# Design review: a nanobody against a DnaA N-terminal domain

The surface this nanobody covered was mostly helical, with exposed hydrophobic side chains, a short loop and a run of charged residues. It belonged to a DnaA N-terminal domain-containing protein from Bacillota. All structures and outcomes here were predicted by computation, and none came from an experiment.

Target sequence: MDYNEKQNAGNASTFGMKTEEYVAENSDAILERVKEYCRERMTEAVYDFYIKDLKVTGVTRYMTITLVVRSKFTLAVVSDRYGKMLEEAFEAVLGTAVHLQFETALEAESKNERS

Starting nanobody sequence: QVQLQESGGGLVQAGGSLKLSCTASGLTSGTLILGWFRQIARKKREFVASITYRGTLTNYLDSVKGRFIISRDDAKNTLYLQMNSLKPEDTAVYYCAARVLLRRGGGFRYEDYWGQGTQVTVSS

Folding the sequences together gives this model.
């Protein structure tokens, strides 16, 4: 790819940085806004159980964002039922399409221990 | 409301040093990145240096790498640009800038804020 295929011109502009680097460095602030978006569109119980504890563990090429969920039991629900809403939320916050990957805290810990 | 104010510009001899400051007010947790830009006479404003608001990732225009250092003091809400080994071609109006993610209507938008600029003149 010669450059990003989908750019929001107002949001894809950088202060000398690639968008993925920018998102990775600011991931906590961005996720906070994504969570606000989701909280306004679901019950408090659903938010508290599935969304509130999400964390970003990585941002890689092609705006692929890895989210850690509470457990493998919640992972299937989050990815299958709320995955599209989360992608829409990230797109609303970032102004560009994203691709989400989901993992459990146990899987994330295994990756950190190998490094 | 985000407000940025530059200071520290002036006249300096080639080879000299100057440190610019940018005092920021109204920065929120939605602040993503801060930077310095410059406008050389009759040219478009160009990127000089940036630092992420959360602190550690920096980038520089190639022609200033190794000579300019961007840094932040979070306690003072102040962004700095240390300019060393200055050359006449560094003469410009220097602007501080911030990119902030703000809630606008039903969504979020990036907003860029700019200071008014400070003149740096490097004499030969």
């Amino acid at each position: 790819m010669d450059y990003n295929e989908k750019q929001n011109a107002g949001n894809a502009s950088t202060f000398g940085m690639k968008t993925e680097e920018y998102v990775a460095e600011n991931s906590d602030a961005i996720l906070e806004r994504v969570k606000e978006y989701c909280r306004e569109r679901m019950t408090e119980a659903v938010y508290d159980f599935y969304i509130k504890d999400l964390k970003v563990t990585g941002v890689t090429r092609y705006m692929t964002i890895t989210l850690v969920v509470r457990s493998k039991f919640t992972l299937a629900v989050v990815s299958d039922r709320y995955g599209k809403m989360l992608e829409e939320a990230f797109e609303a916050v970032l102004g560009t399409a994203v691709h989400l990957q989901f993992e459990t805290a146990l899987e994330a810990e295994s990756k950190n221990e190998r490094s | 409301q985000v407000q940025l104010q530059e200071s520290g510009g002036g006249l300096v001899q080639a080879g000299g040093s100057l440190k610019l400051s940018c005092t920021a007010s109204g920065l929120t947790s939605g602040t993503l990145i801060l930077g310095w830009f410059r406008q050389i006479a009759r040219k478009k404003r160009e990127f000089v240096a940036s630092i992420t608001y959360r602190g550690t990732l920096t980038n520089y225009l190639d022609s200033v790498k190794g000579r300019f250092i961007i840094s932040r003091d979070d306690a003072k809400n102040t962004l700095y640009l240390q300019m060393n080994s200055l050359k006449p071609e560094d003469t410009a109006v220097y602007y501080c800038a911030a990119r902030v993610l703000l809630r606008r209507g039903g969504g979020f938008r990036y907003e860029d804020y700019w200071g008014q600029g400070t003149q740096v003149t490097v004499s030969s």

Residues are numbered sequentially along each chain, without an antibody numbering scheme.

In the starting model, binder I33, F37, F47, S50, A97 and R99 surrounded target F15. Binder CDR2 lay along target G16, M17, E21 and E25, while CDR3 reached target R33, E36, E40, V93 and L94. Each trial was built on and compared with the incumbent, the best design up to that point.

## Trial 1: S to L at position 29, L to F at position 32, R to M at position 99

With these three swaps, the binder was predicted to fall far short of the starting design. Binder L32 had rested against target Y22 and N26, and binder R99 had touched target F15 and hydrogen-bonded to the S13 backbone. Binder S29 had only grazed the surface. The variant could not be placed reliably, so no single swap could be blamed.

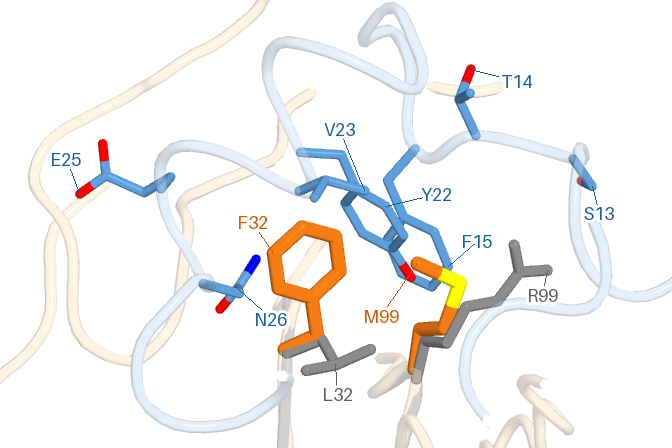
The swaps R to M at position 99 and L to F at position 32, overlaid on the earlier pose near target S13, F15, Y22 and N26, with old side chains gray, new ones orange and target residues blue. These views use one predicted model apiece and draw its polar contacts as dashes; only those that persist from model to model count as bonds in the text.

## Trial 2: S to G at position 29, G to R at position 35

According to the prediction, this pair bound worse than the incumbent. Binder S29 had brushed target A29, E32 and R33, and binder G35 had sat at the edge of target F15. An arginine may have crowded F15, but the variant had no dependable pose and neither swap was tested alone.

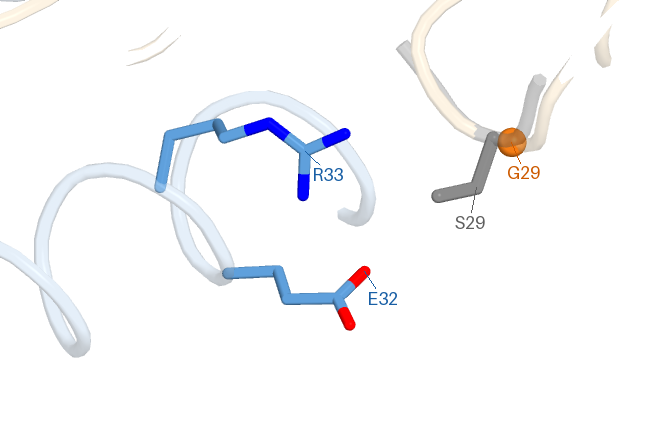
The swap S to G at position 29, overlaid on the earlier pose near target E32 and R33.

## Trial 3: I to W at position 33

The W33 variant was expected to associate with the target less readily than the incumbent. Binder I33, in CDR1, had fitted against target F15 and M17. With tryptophan, no convincing arrangement emerged, perhaps because the indole was too bulky for that space.

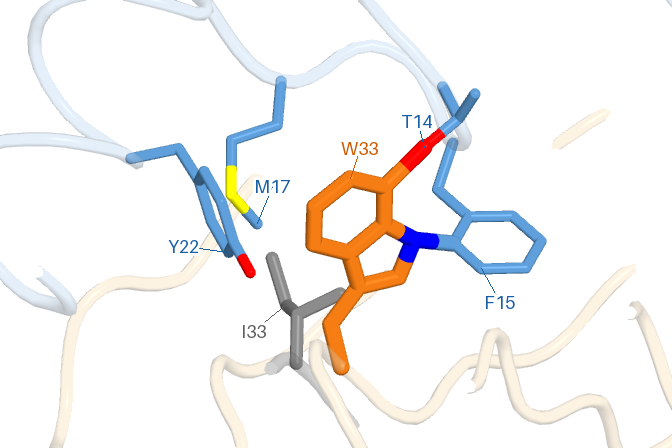
The swap I to W at position 33, beside target T14, F15, M17 and Y22.

## Trial 4: L to V at position 32

The binder with V32 was a weaker predicted hit than the incumbent. Binder L32 had lain against target Y22 and N26, with a backbone hydrogen bond to N26. The variant's placement was uncertain, but valine is shorter and branches closer to the backbone, so it may have lacked the reach.

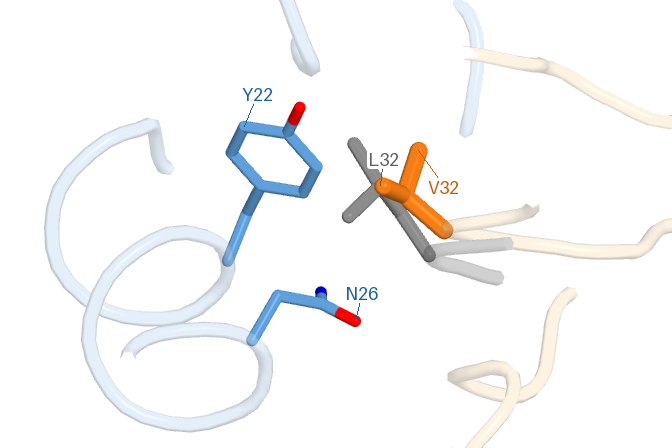
The swap L to V at position 32, beside target Y22 and N26.

## Trial 5: N to S at position 59

Carrying binder S59, the modelled complex appeared about as stable as the incumbent's. In CDR2, serine kept asparagine's hydrogen bond to the target G16 backbone and its contact with M17, giving up only the packing against G16. A smaller polar group apparently sufficed, but the swap was not kept.

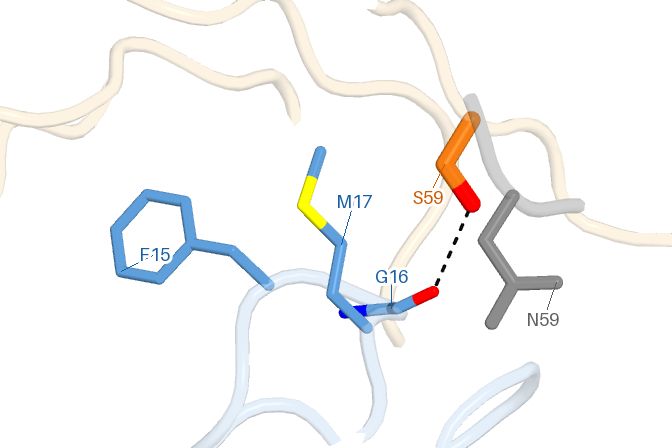
The swap N to S at position 59, beside target F15, G16 and M17.

## Trial 6: R to Y at position 99

The Y99 binder was predicted to outperform the starting design and became the incumbent. This CDR3 position lost its hydrogen bond to the target S13 backbone, kept contact with S13 and F15, and now reached Y22. An aromatic ring plausibly suited those aromatic neighbours better than a flexible, charged chain. Elsewhere, binder T56 gained a backbone hydrogen bond to target E25, and binder Y110 bonded to the target V93 backbone.

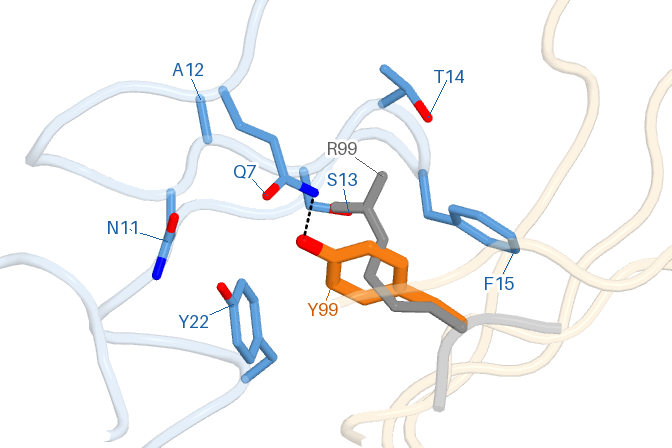
The swap R to Y at position 99, beside target S13, F15 and Y22.

## Trial 7: L to Q at position 101

The prediction had the Q101 variant binding far worse than the incumbent. Binder L101, in CDR3, had nestled against target R33 and V93, and glutamine left the binder without a reliable pose. A polar amide was probably a poor partner for valine and the hydrocarbon stem of arginine.

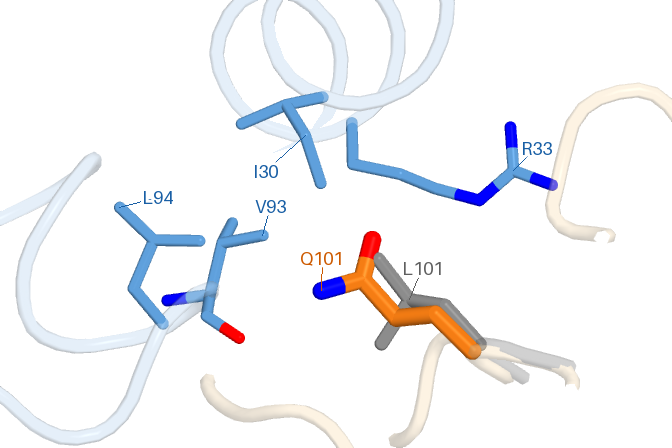
The swap L to Q at position 101, overlaid on the earlier pose near target I30, R33, V93 and L94.

## Trial 8: G to S at position 30, R to Y at position 103

This variant was computed to associate less readily than the incumbent. Binder S30 gained a hydrogen bond to target R33, while binder Y103 replaced a salt bridge to target E40 with a hydrogen bond and packing. Binder R54 also lost contact with target A29. Removing a positive charge beside an acidic patch may have outweighed the gains, though the swaps were not separated.

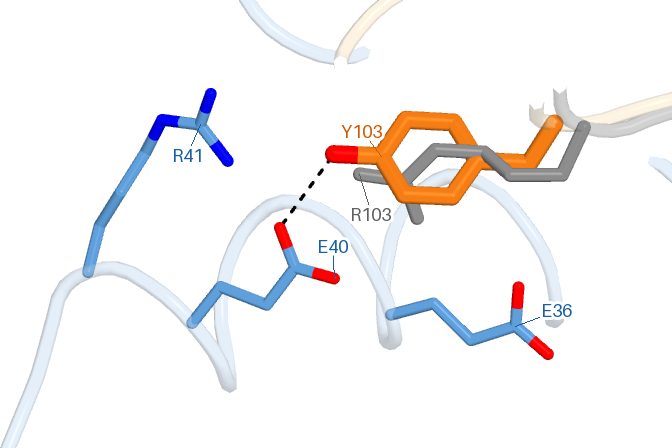
The swap R to Y at position 103, beside target E36, E40 and R41.

## Trial 9: L to Y at position 32, G to F at position 55, Y to F at position 110

Together these swaps gave a far weaker predicted hit than the incumbent. Large rings replaced binder L32, which had met target Y22 and N26, and binder G55, which had skimmed target E25. Binder position 110 lost the hydroxyl that had bonded to the target V93 backbone. With no trustworthy pose, the contacts could not identify the cause.

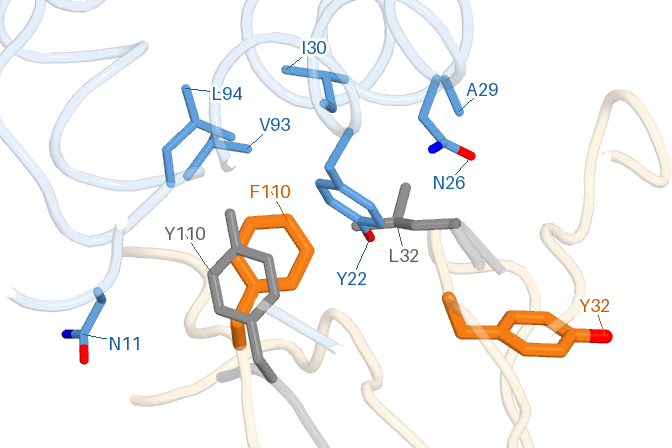
The swaps Y to F at position 110 and L to Y at position 32, beside target Y22, N26, V93 and L94.

## Trial 10: S to R at position 50

With binder R50, the modelled complex appeared far less stable than the incumbent's. Binder S50, in CDR2, had sat against target F15 and hydrogen-bonded to its backbone. The variant found no clear placement, probably because a long, charged side chain could not fit where serine had.

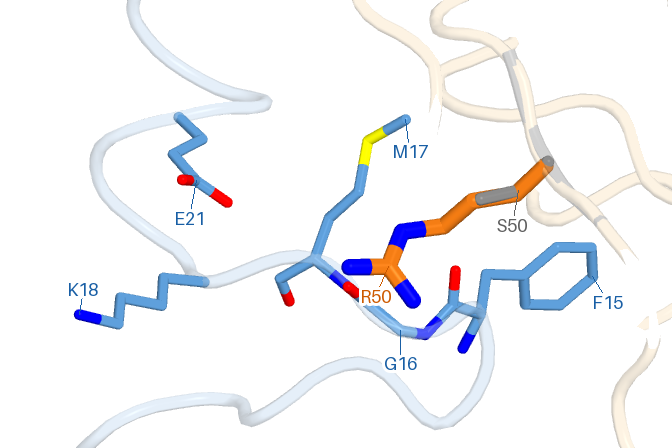
The swap S to R at position 50, overlaid on the earlier pose near target F15, G16 and M17.

## Trial 11: Y to K at position 99

The K99 binder was predicted to underperform the incumbent. Lysine touched target F15 and restored the hydrogen bond to the S13 backbone, but no longer packed against S13 or Y22. New contacts from binder Y110 to target Y22 and L94 did not make up the difference. As with arginine, that backbone bond seemed worth less than aromatic packing.

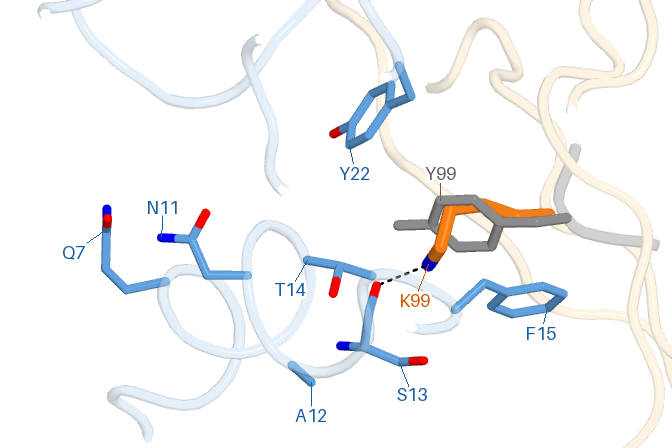
The swap Y to K at position 99, beside target S13, F15 and Y22.

## Trial 12: F to Y at position 108

According to the prediction, the Y108 variant bound better than the incumbent, and the swap was carried forward with binder Y99. The CDR3 ring stayed against target R33 and V93 while gaining hydrogen bonds to target E36 and the R33 backbone. The hydroxyl apparently found polar partners at no cost in packing.

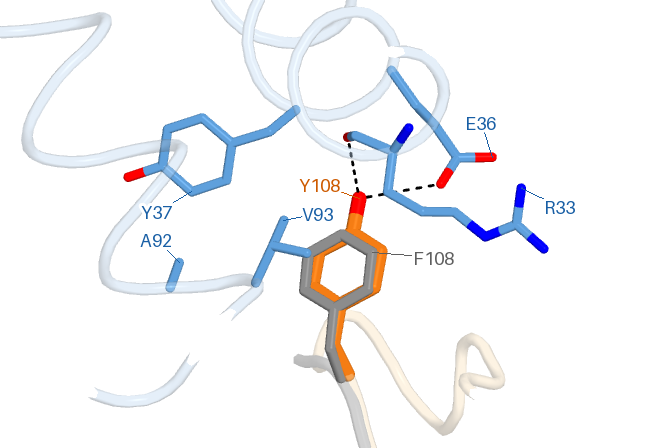
The swap F to Y at position 108, beside target R33, E36, Y37 and V93.

## Trial 13: L to M at position 32, G to R at position 107, D to N at position 112

This variant was expected to associate more readily than the incumbent, and all three swaps were kept. Binder M32 retained leucine's contacts with target Y22, N26 and I30. Binder R107 made no lasting contact, and binder N112 only grazed target N8 and F15. Elsewhere, binder Y108 reached target A92, binder I33 and Y99 lost target T14, and binder R103 came near the like-charged target R41. These mixed changes did not explain the gain.

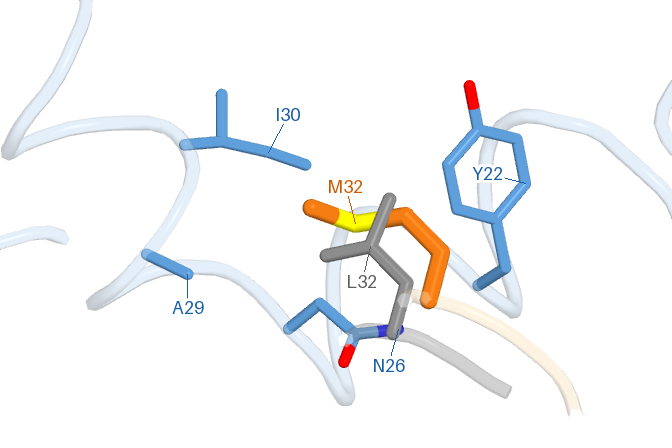
The swap L to M at position 32, beside target Y22, N26, A29 and I30.

## Trial 14: S to D at position 29, Y to F at position 110

The binder with this pair was a stronger predicted hit and became the incumbent. Binder D29 turned a hydrogen bond with target R33 into a salt bridge. Binder F110 lost the bond to the target V93 backbone but stayed against Y22 and L94, and binder L101 regained contact with target V93. Charge pairing was a plausible contributor, though neither swap was isolated.

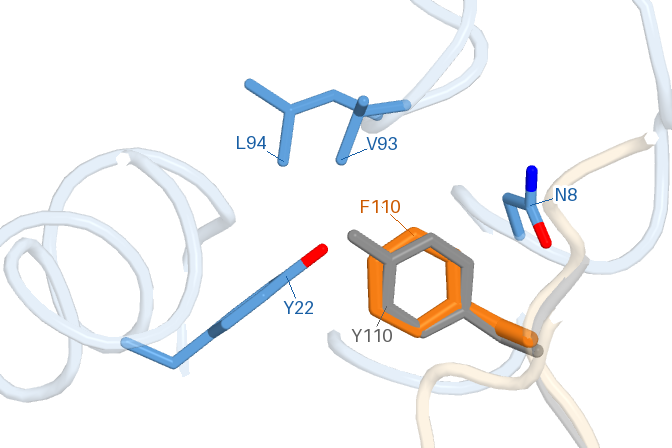
The swap Y to F at position 110, beside target N8, Y22, V93 and L94.

## Trial 15: T to G at position 28, R to Q at position 54, R to Y at position 109

Carrying these swaps, the modelled complex appeared about as stable as the incumbent's, and none was kept. Binder positions 28 and 109 lost only glancing contacts with target R33 and N8, respectively. Binder Q54 let go of target A29 but added a backbone hydrogen bond to N26, as binder T56 and L57 did to target E25. The changes may have been minor or may have cancelled out.

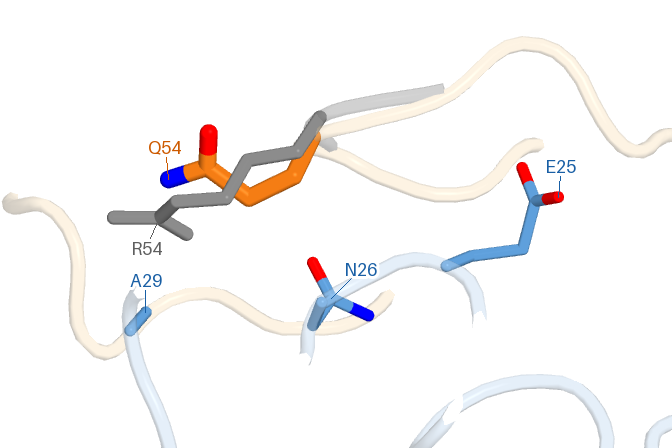
The swap R to Q at position 54, beside target E25, N26 and A29.

## Trial 16: T to I at position 52, R to K at position 103, Y to H at position 108

This binder was predicted to perform far below the incumbent. Binder I52 reached target Y22 but lost threonine's hydrogen bond to target E25. Binder K103 kept the salt bridge to target E40 and lost the one to E36. Binder H108 still touched target R33 and V93, without tyrosine's hydrogen bonds or its packing against target Y37 and A92. Each swap removed polar contacts, so any could have contributed.

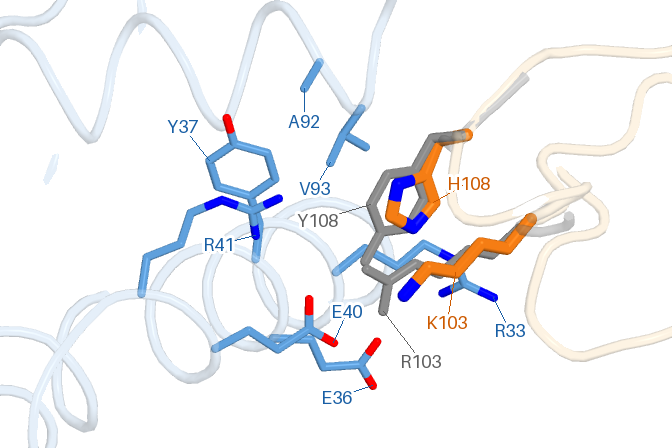
The swaps Y to H at position 108 and R to K at position 103, beside target R33, E36, Y37, E40 and V93.

## The resulting design

The best design came from trial 14 and was predicted to bind far better than the start. It carried binder D29, M32, Y99, R107, Y108, F110 and N112.

Final sequence: QVQLQESGGGLVQAGGSLKLSCTASGLTDGTMILGWFRQIARKKREFVASITYRGTLTNYLDSVKGRFIISRDDAKNTLYLQMNSLKPEDTAVYYCAAYVLLRRGGRYRFENYWGQGTQVTVSS

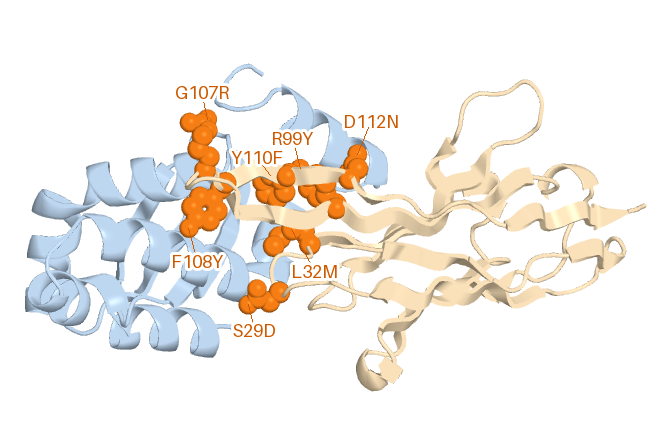
The whole final complex, with the target pale blue, the binder pale orange and the side chains that differ from the start as orange spheres.

## What this target wants from a binder

The predictions favored a close fit around target F15, supplied by binder I33, F37, F47, S50, A97 and Y99. Position 50 suited a small polar residue, and position 99 an aromatic ring that also reached target Y22. Nearby, binder T52 hydrogen-bonded to target E25, and either N or S at binder position 59 held the target G16 backbone. Against target Y22, N26 and I30, binder position 32 accommodated L or M.

Around target V93 and L94, the predictions favored hydrophobic packing from binder L101 and rings at 108 and 110, with tyrosine at 108 adding hydrogen bonds. Complementary charges, binder D29 facing target R33 and binder R103 facing target E36 and E40, also appeared helpful, though that evidence came only from combined swaps.

The swaps to avoid, on these predictions, were added bulk at binder positions 33 and 50, a shorter side chain at 32, a flexible cation at 99 and a polar residue at 101. Aromatics at 32 remained suspect, having appeared only in combinations that fared far worse.